Reshaping a minibinder for an HxlR-type protein

The target is an HTH hxlR-type domain-containing protein from Actinomycetes, possibly just one domain of it: MHPRNGTSPTAPAGPVGDSATGAPEGSPGAFPGRPADEGACSVAPGCSVQEVVDRVAGKWSVCILVAAADGPIRFTELERAIAGISRRMLTLTLRNLERDGLLIRTVYPTMPPRVEYSLTPMARELHAALVTLTTWAERHRADVAVARQRYDTRSA

The starting design is a 64-residue minibinder: SNDSILDILIRIARALAENMRDAAEEIRRNGSSRRSRRIARKLTRFYRAVMELIEFLEEARRSQ

Computed backbone of the complex, before any changes:
Amino acid sequence: MHPRNGTSPTAPAGPVGDSATGAPEGSPGAFPGRPADEGACSVAPGCSVQEVVDRVAGKWSVCILVAAADGPIRFTELERAIAGISRRMLTLTLRNLERDGLLIRTVYPTMPPRVEYSLTPMARELHAALVTLTTWAERHRADVAVARQRYDTRSA
Amino acid sequence: SNDSILDILIRIARALAENMRDAAEEIRRNGSSRRSRRIARKLTRFYRAVMELIEFLEEARRSQ
């Protein structure tokens, strides 16, 4: 009896239903990693902080992690949940997150094909760390404010 | 190349926080669904927590 070994060699594959709406496979839509300038800003000295952040965690990256935290989610569901994101930016950010090991893209051989995105264990840990930091900050915000006020009044 | 680790962390944290704030604000402008509002609220909470961390790090830098 095989409980949940997940070793199905015929994992769902085939064409996608949702992720293909704005993101053809293989071509990241002019993603700049293909031409000669691929190494122009690989976290080397001299890159702006914003360029580094955009490489590691772009504007929409945490947003997508939050949207996927409740379970597997499809491209069109992400597009609706993250109002204002363009299809181009969603496609790019999903590819970057997958490349960085933060998302898993799963293709199911349904009719039509179904594609879902889910957090890796590493991404779930990152999301949990943000939740923990946030919870701590909110719980103790008033305490910090009072302590600072007492210090500033006594030091004045 | 002589930026302190603290200076680098502050700059990275600030850029991350601004990204989360900007995304949350754009979602609020463009979406009204319950899921969109929940995501924007979570991002705003994360942004505020990171900004509090930045203030702590800036105080530590001034104490040097």

Two binder helices lie across a mostly helical site. The target offers nonpolar residues such as Trp60, Val62, Leu130 and Trp136, along with charged ones such as Lys59, Asp70 and Arg141. All structures here, and the direction of every change in binding, come from computation and have not been checked by experiment. Each mutant is compared with its parent, the best design so far.

What does R35K+S36A do in the second helix? It is expected to hurt. Binder Lys35 rests on target Ala81 as the arginine does, but Ala36 loses the serine's hydrogen bonds to the backbone of target Arg80 and Ala81. The missing hydroxyl is the likelier cause.

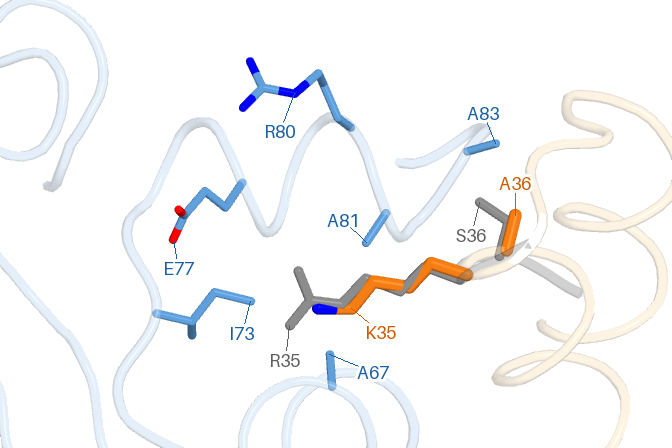
R35K+S36A near target Arg80 and Ala81, with old side chains gray, new ones orange and target residues blue. Throughout, dashed lines are the polar contacts of just the one model drawn; the text counts only contacts that most of the models share.

How does I27L+E52D compare? Predicted binding is about the same, so the parent stays. In the first helix, binder Leu27 keeps target Ile82 and trades Trp60 for Cys63 and Ala83. In the second, the shorter Asp52 still forms a salt bridge with target Arg141.

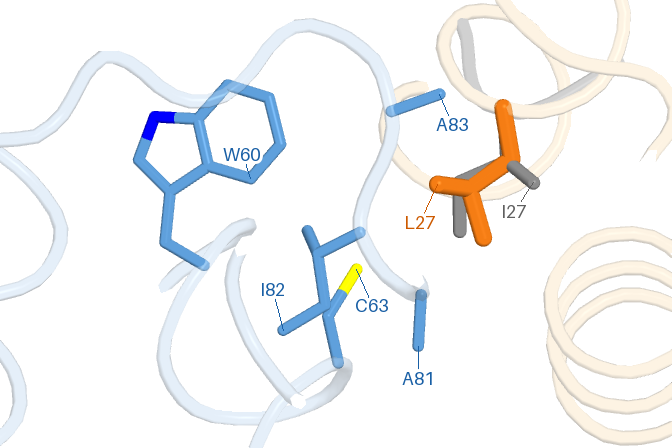
I27L among target Trp60, Cys63, Ile82 and Ala83.

What about S36D+L43V+F46I? This is a far poorer predicted binder, with no reliable placement on the target. In the parent, Leu43 and Phe46 cover a nonpolar patch around target Val62. Smaller, beta-branched residues may fill it badly, though Asp36 could also contribute.

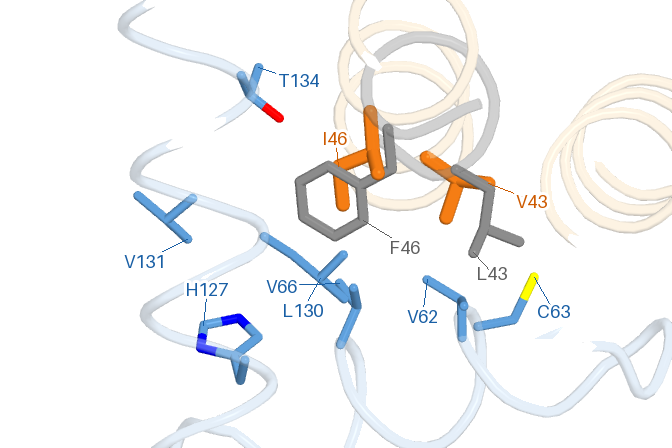
L43V+F46I beside target Val62, Cys63, Val66 and Leu130.

How does F46I+A49D fare? It is expected to hurt greatly, and its bound position is likewise uncertain. The parent's Ala49 sits against target Leu133 and Thr134, where burying a charge could be costly, but that effect cannot be separated from F46I.

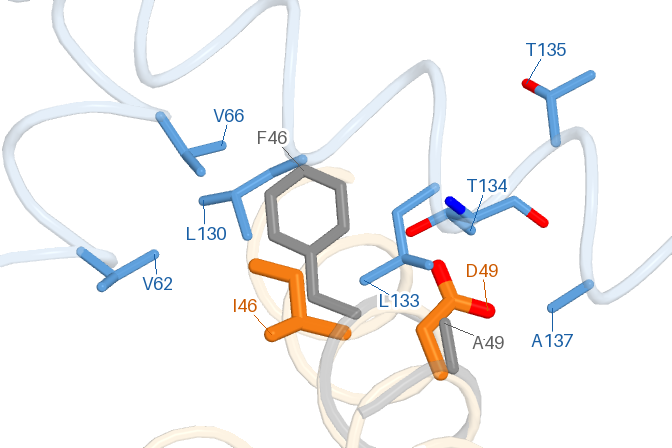
F46I+A49D near target Leu130, Leu133 and Thr134.

What follows from A15E+N19F in the first helix? The mutant is a much poorer predicted binder. Binder Phe19 lies against target Arg55, Gly58 and Lys59, but cannot make the asparagine's hydrogen bonds to target Gln50 and the Ala57 backbone. Binder Glu15 gives up the alanine's contact with target Val53 and only grazes Arg55. Either loss may matter.

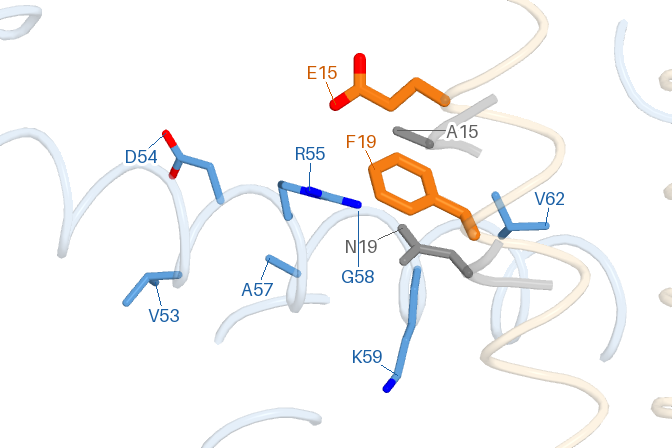
A15E+N19F near target Val53, Arg55, Ala57 and Lys59.

What is the effect of S36N+E52F? It is expected to help, and this mutant becomes the parent. Binder Asn36 preserves the hydrogen bonds to the backbone of target Arg80 and Ala81. Binder Phe52 exchanges a salt bridge for packing against target Trp136, Ala137, Arg141 and Val144. Covering that largely nonpolar surface plausibly explains the gain, although neither mutation is tested alone.

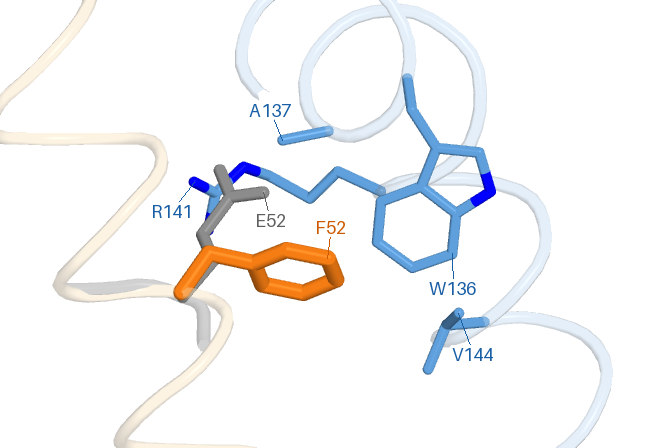
E52F beside target Trp136, Ala137, Arg141 and Val144.

Where does I27V+R35M leave the design? Predicted binding hardly moves, and the parent is kept. Binder Val27 holds target Ile82 but loses Trp60, while Met35 still meets target Ala81. Position 35 seems not to need its charge.

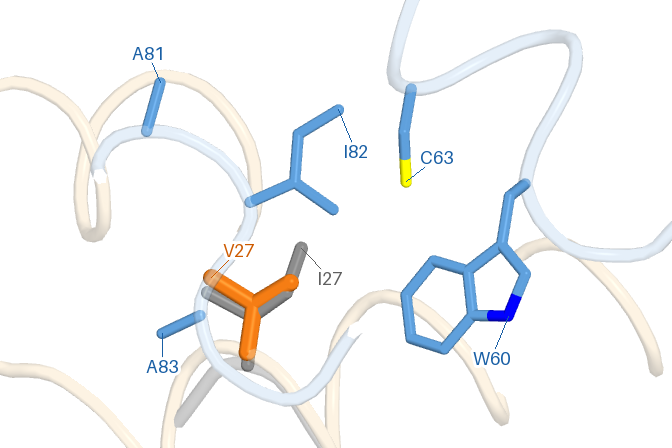
I27V near target Trp60 and Ile82.

What happens with L16F+F46N? It is expected to hurt. Binder Phe16 shifts from target Val53 to Ala57 and Val62. Binder Asn46 touches target Leu130 and hydrogen-bonds to Thr134, but loses Val62, Val66 and Val131. The new bond may not repay the lost packing.

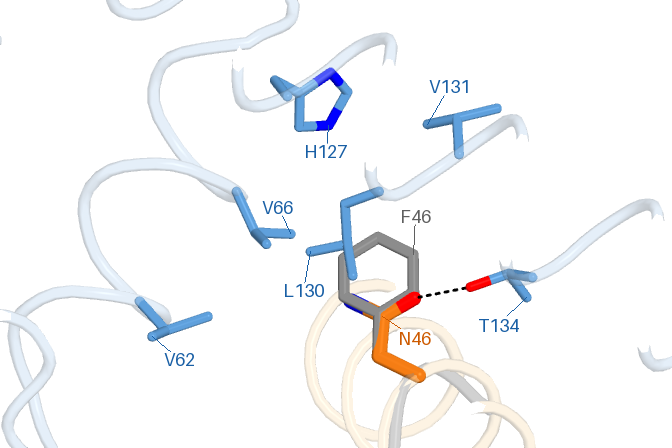
F46N among target Val62, Val66, Leu130 and Thr134.

And R11H+F52N? This is a far poorer predicted binder. Binder His11 settles against target Val49, but Asn52 merely brushes target Ala137, abandoning the patch the phenylalanine covers. That supports the idea that the ring at binder position 52 is valuable.

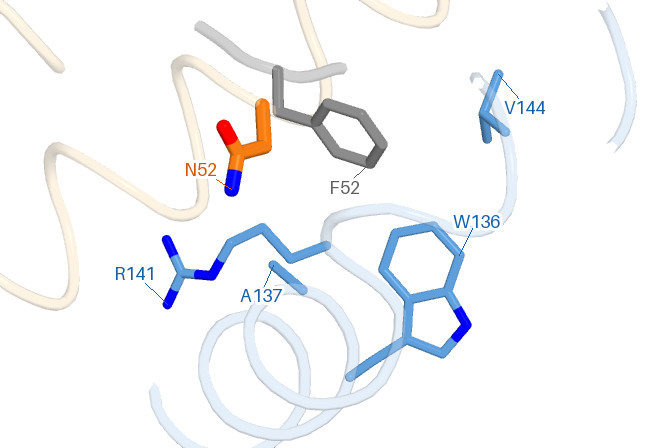
F52N beside target Trp136, Ala137, Arg141 and Val144.

How does I12E+F46H turn out? It is a better predicted binder and becomes the parent. Binder His46 loses target Val62 and Val66, yet packs against Leu130, Val131 and Thr134 and hydrogen-bonds to that threonine. Histidine may suit this spot by combining a ring with a polar group. Binder Glu12 has no lasting contact where isoleucine skims target Val49 and Val53, so its share is unclear. Elsewhere, binder Asn19 gains a hydrogen bond to the backbone of target Gly58.

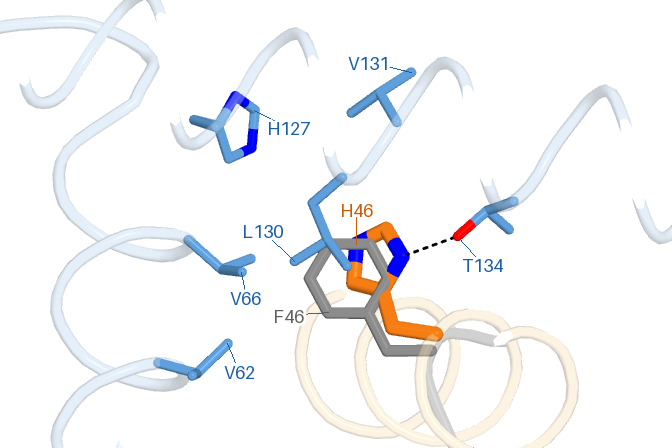
F46H near target Leu130, Val131 and Thr134.

What comes of N19S+I27V+N36I? The combination is expected to hurt. Binder Ser19 bonds to the backbone of target Lys59 instead of Gly58, and Val27 makes only glancing contacts. Binder Ile36 touches target Ala81, but its side chain cannot hydrogen-bond, a plausible cost. The salt bridge from binder Glu26 to target Lys59 also disappears.

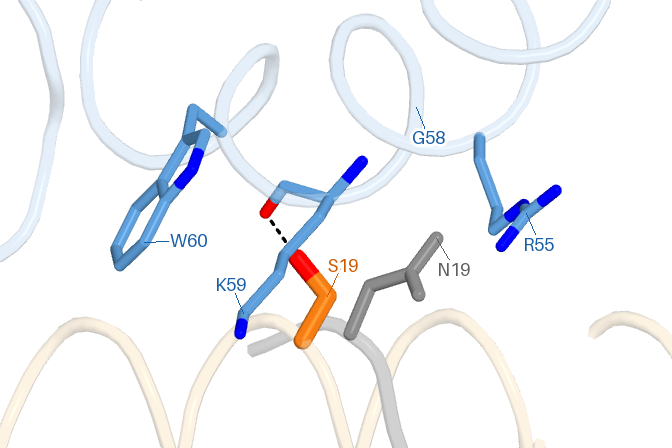
N19S beside target Gly58 and Lys59.

What does A49Y+F56Y do? It is expected to hurt badly, and no dependable bound arrangement emerges. Tyrosine may be too large for the space binder Ala49 occupies against target Leu133 and Thr134. F56Y, which adds a hydroxyl to a ring lying on target Trp136 and Val144, could share the blame.

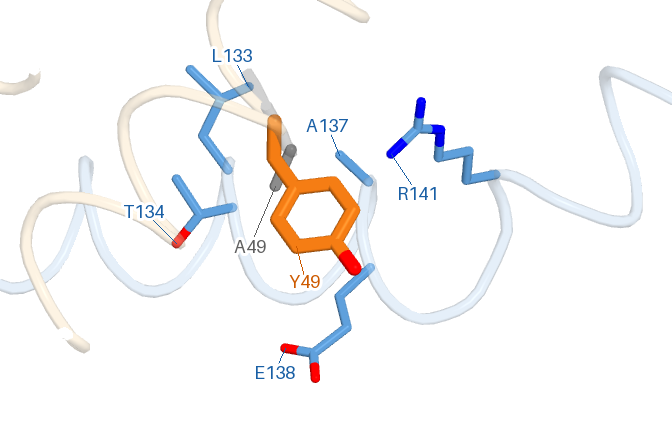
A49Y near target Leu133, Thr134 and Ala137.

How does A23G+E55D+F56L compare? It is a better predicted binder, and all three mutations carry forward. Binder Gly23 loses the alanine's contact with target Trp60, Asp55 keeps the salt bridge to target Arg148, and Leu56 retains target Trp136 but not Val144. These local changes do not explain the gain. New contacts elsewhere might: binder Met20 reaches target Leu130, binder Lys42 pairs with target Asp70, and binder Leu43 meets target Val66.

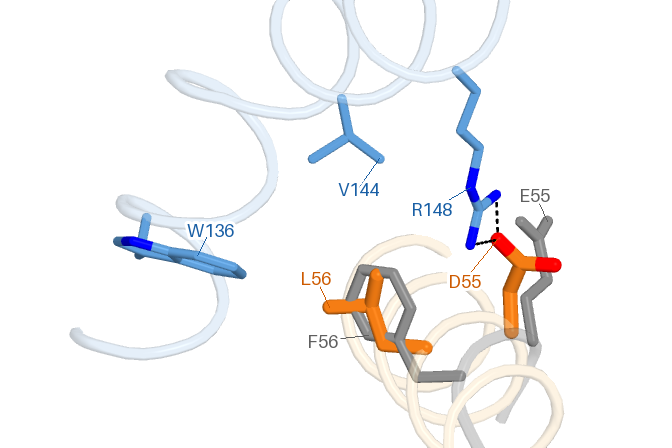
E55D+F56L beside target Trp136, Val144 and Arg148.

What about S4A+A15N? It is expected to make little difference and is not kept. Neither binder position touches the target steadily, before or after mutation.

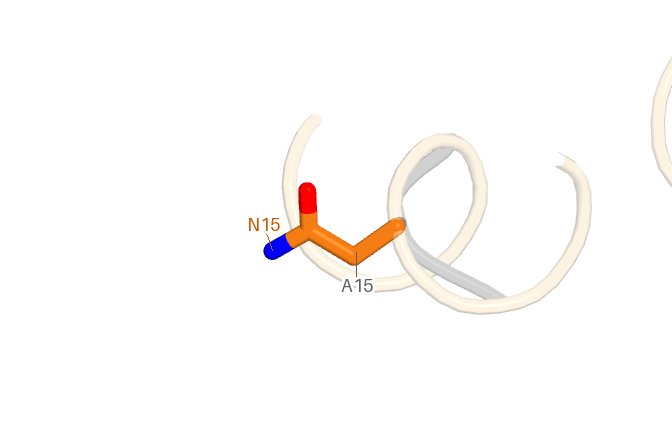
A15N, with no target residue close enough to draw.

And A15N+I39V? Predicted binding is again level, so the parent stays. Binder Asn15 remains without a stable partner, while the smaller Val39 keeps target Ala67 and lets go of Ala81, apparently at little cost.

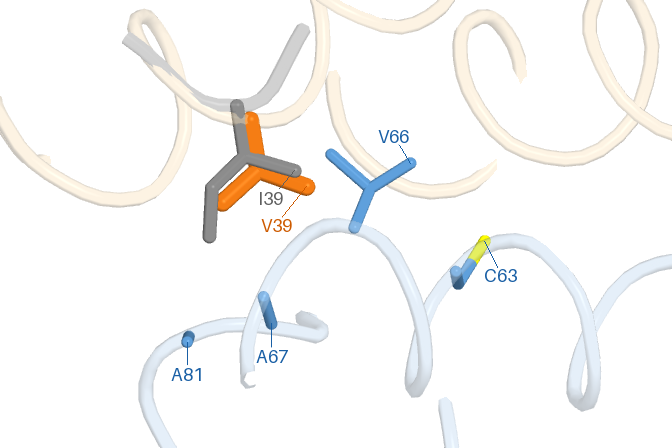
I39V near target Ala67 and Ala81.

How does L16Y+M20I+R35Y fare? It is a poorer predicted binder. Binder Tyr16 leans on target Val62, and Tyr35 adds a hydrogen bond to the backbone of target Ala67. However, binder Ile20 misses target Leu130, and binder Lys42, Leu43 and His46 lose target Asp70, Val66 and Val131, respectively. Those losses may outweigh the additions.

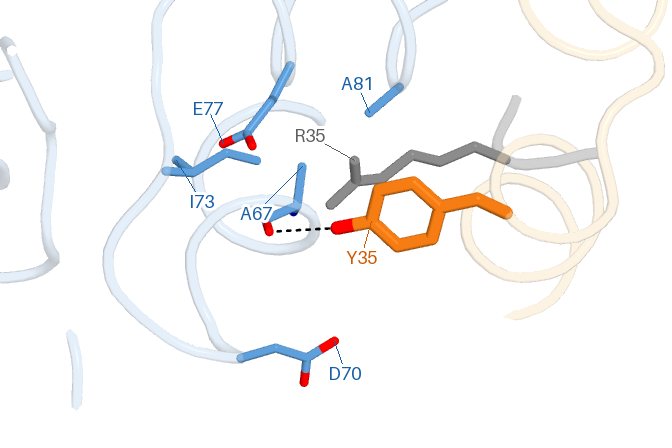
R35Y beside target Ala67, Asp70 and Ala81.

What happens with N19E+N30Y+N36D? It is expected to hurt greatly. Binder Glu19 loses target Gly58, Tyr30 loses target Gly84, and Glu26 no longer pairs with target Lys59. Binder Asp36 gains a salt bridge to target Arg80 but forfeits the backbone hydrogen bonds, perhaps because a carboxylate cannot donate them.

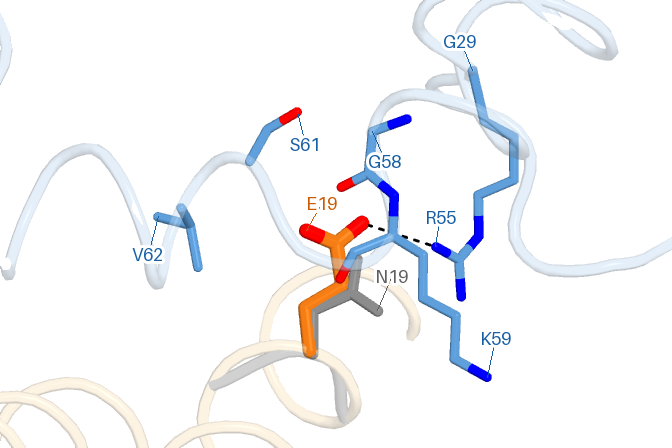
N19E near target Arg55, Gly58 and Lys59.

The best design overall carries I12E+A23G+S36N+F46H+E52F+E55D+F56L and is a far better predicted binder than the start, with a confidently modelled interface. Its sequence is: SNDSILDILIREARALAENMRDGAEEIRRNGSSRRNRRIARKLTRHYRAVMFLIDLLEEARRSQ

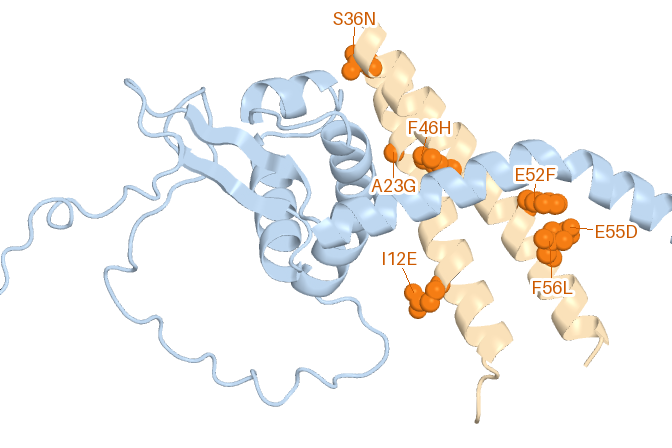
The whole final complex, with the target pale blue, the binder pale orange and side chains that differ from the start as orange spheres.

What does this target want from a binder? Along the binder's second helix, the predictions favor a neutral hydrogen-bond donor at 36 for the backbone of target Arg80 and Ala81, and a ring at 46, with histidine also bonding to target Thr134. They favor a small residue at 49 and phenylalanine at 52 for the patch around target Trp136. Binder Met20 and Leu43 supply nonpolar cover for target Val62, and binder Asn19 fits beside target Gly58 and Lys59. Salt bridges surround this core: binder Glu26 with target Lys59, binder Arg38 and Lys42 with target Asp70, binder Arg45 with target Glu138, and binder Asp55 with target Arg148.

On the binder, the predictions disfavor nonpolar or acidic residues at 36, losing the ring at 46 or 52, bulk or charge at 49, and phenylalanine, serine or glutamate at 19. Since every mutant combines mutations, these preferences remain inferences.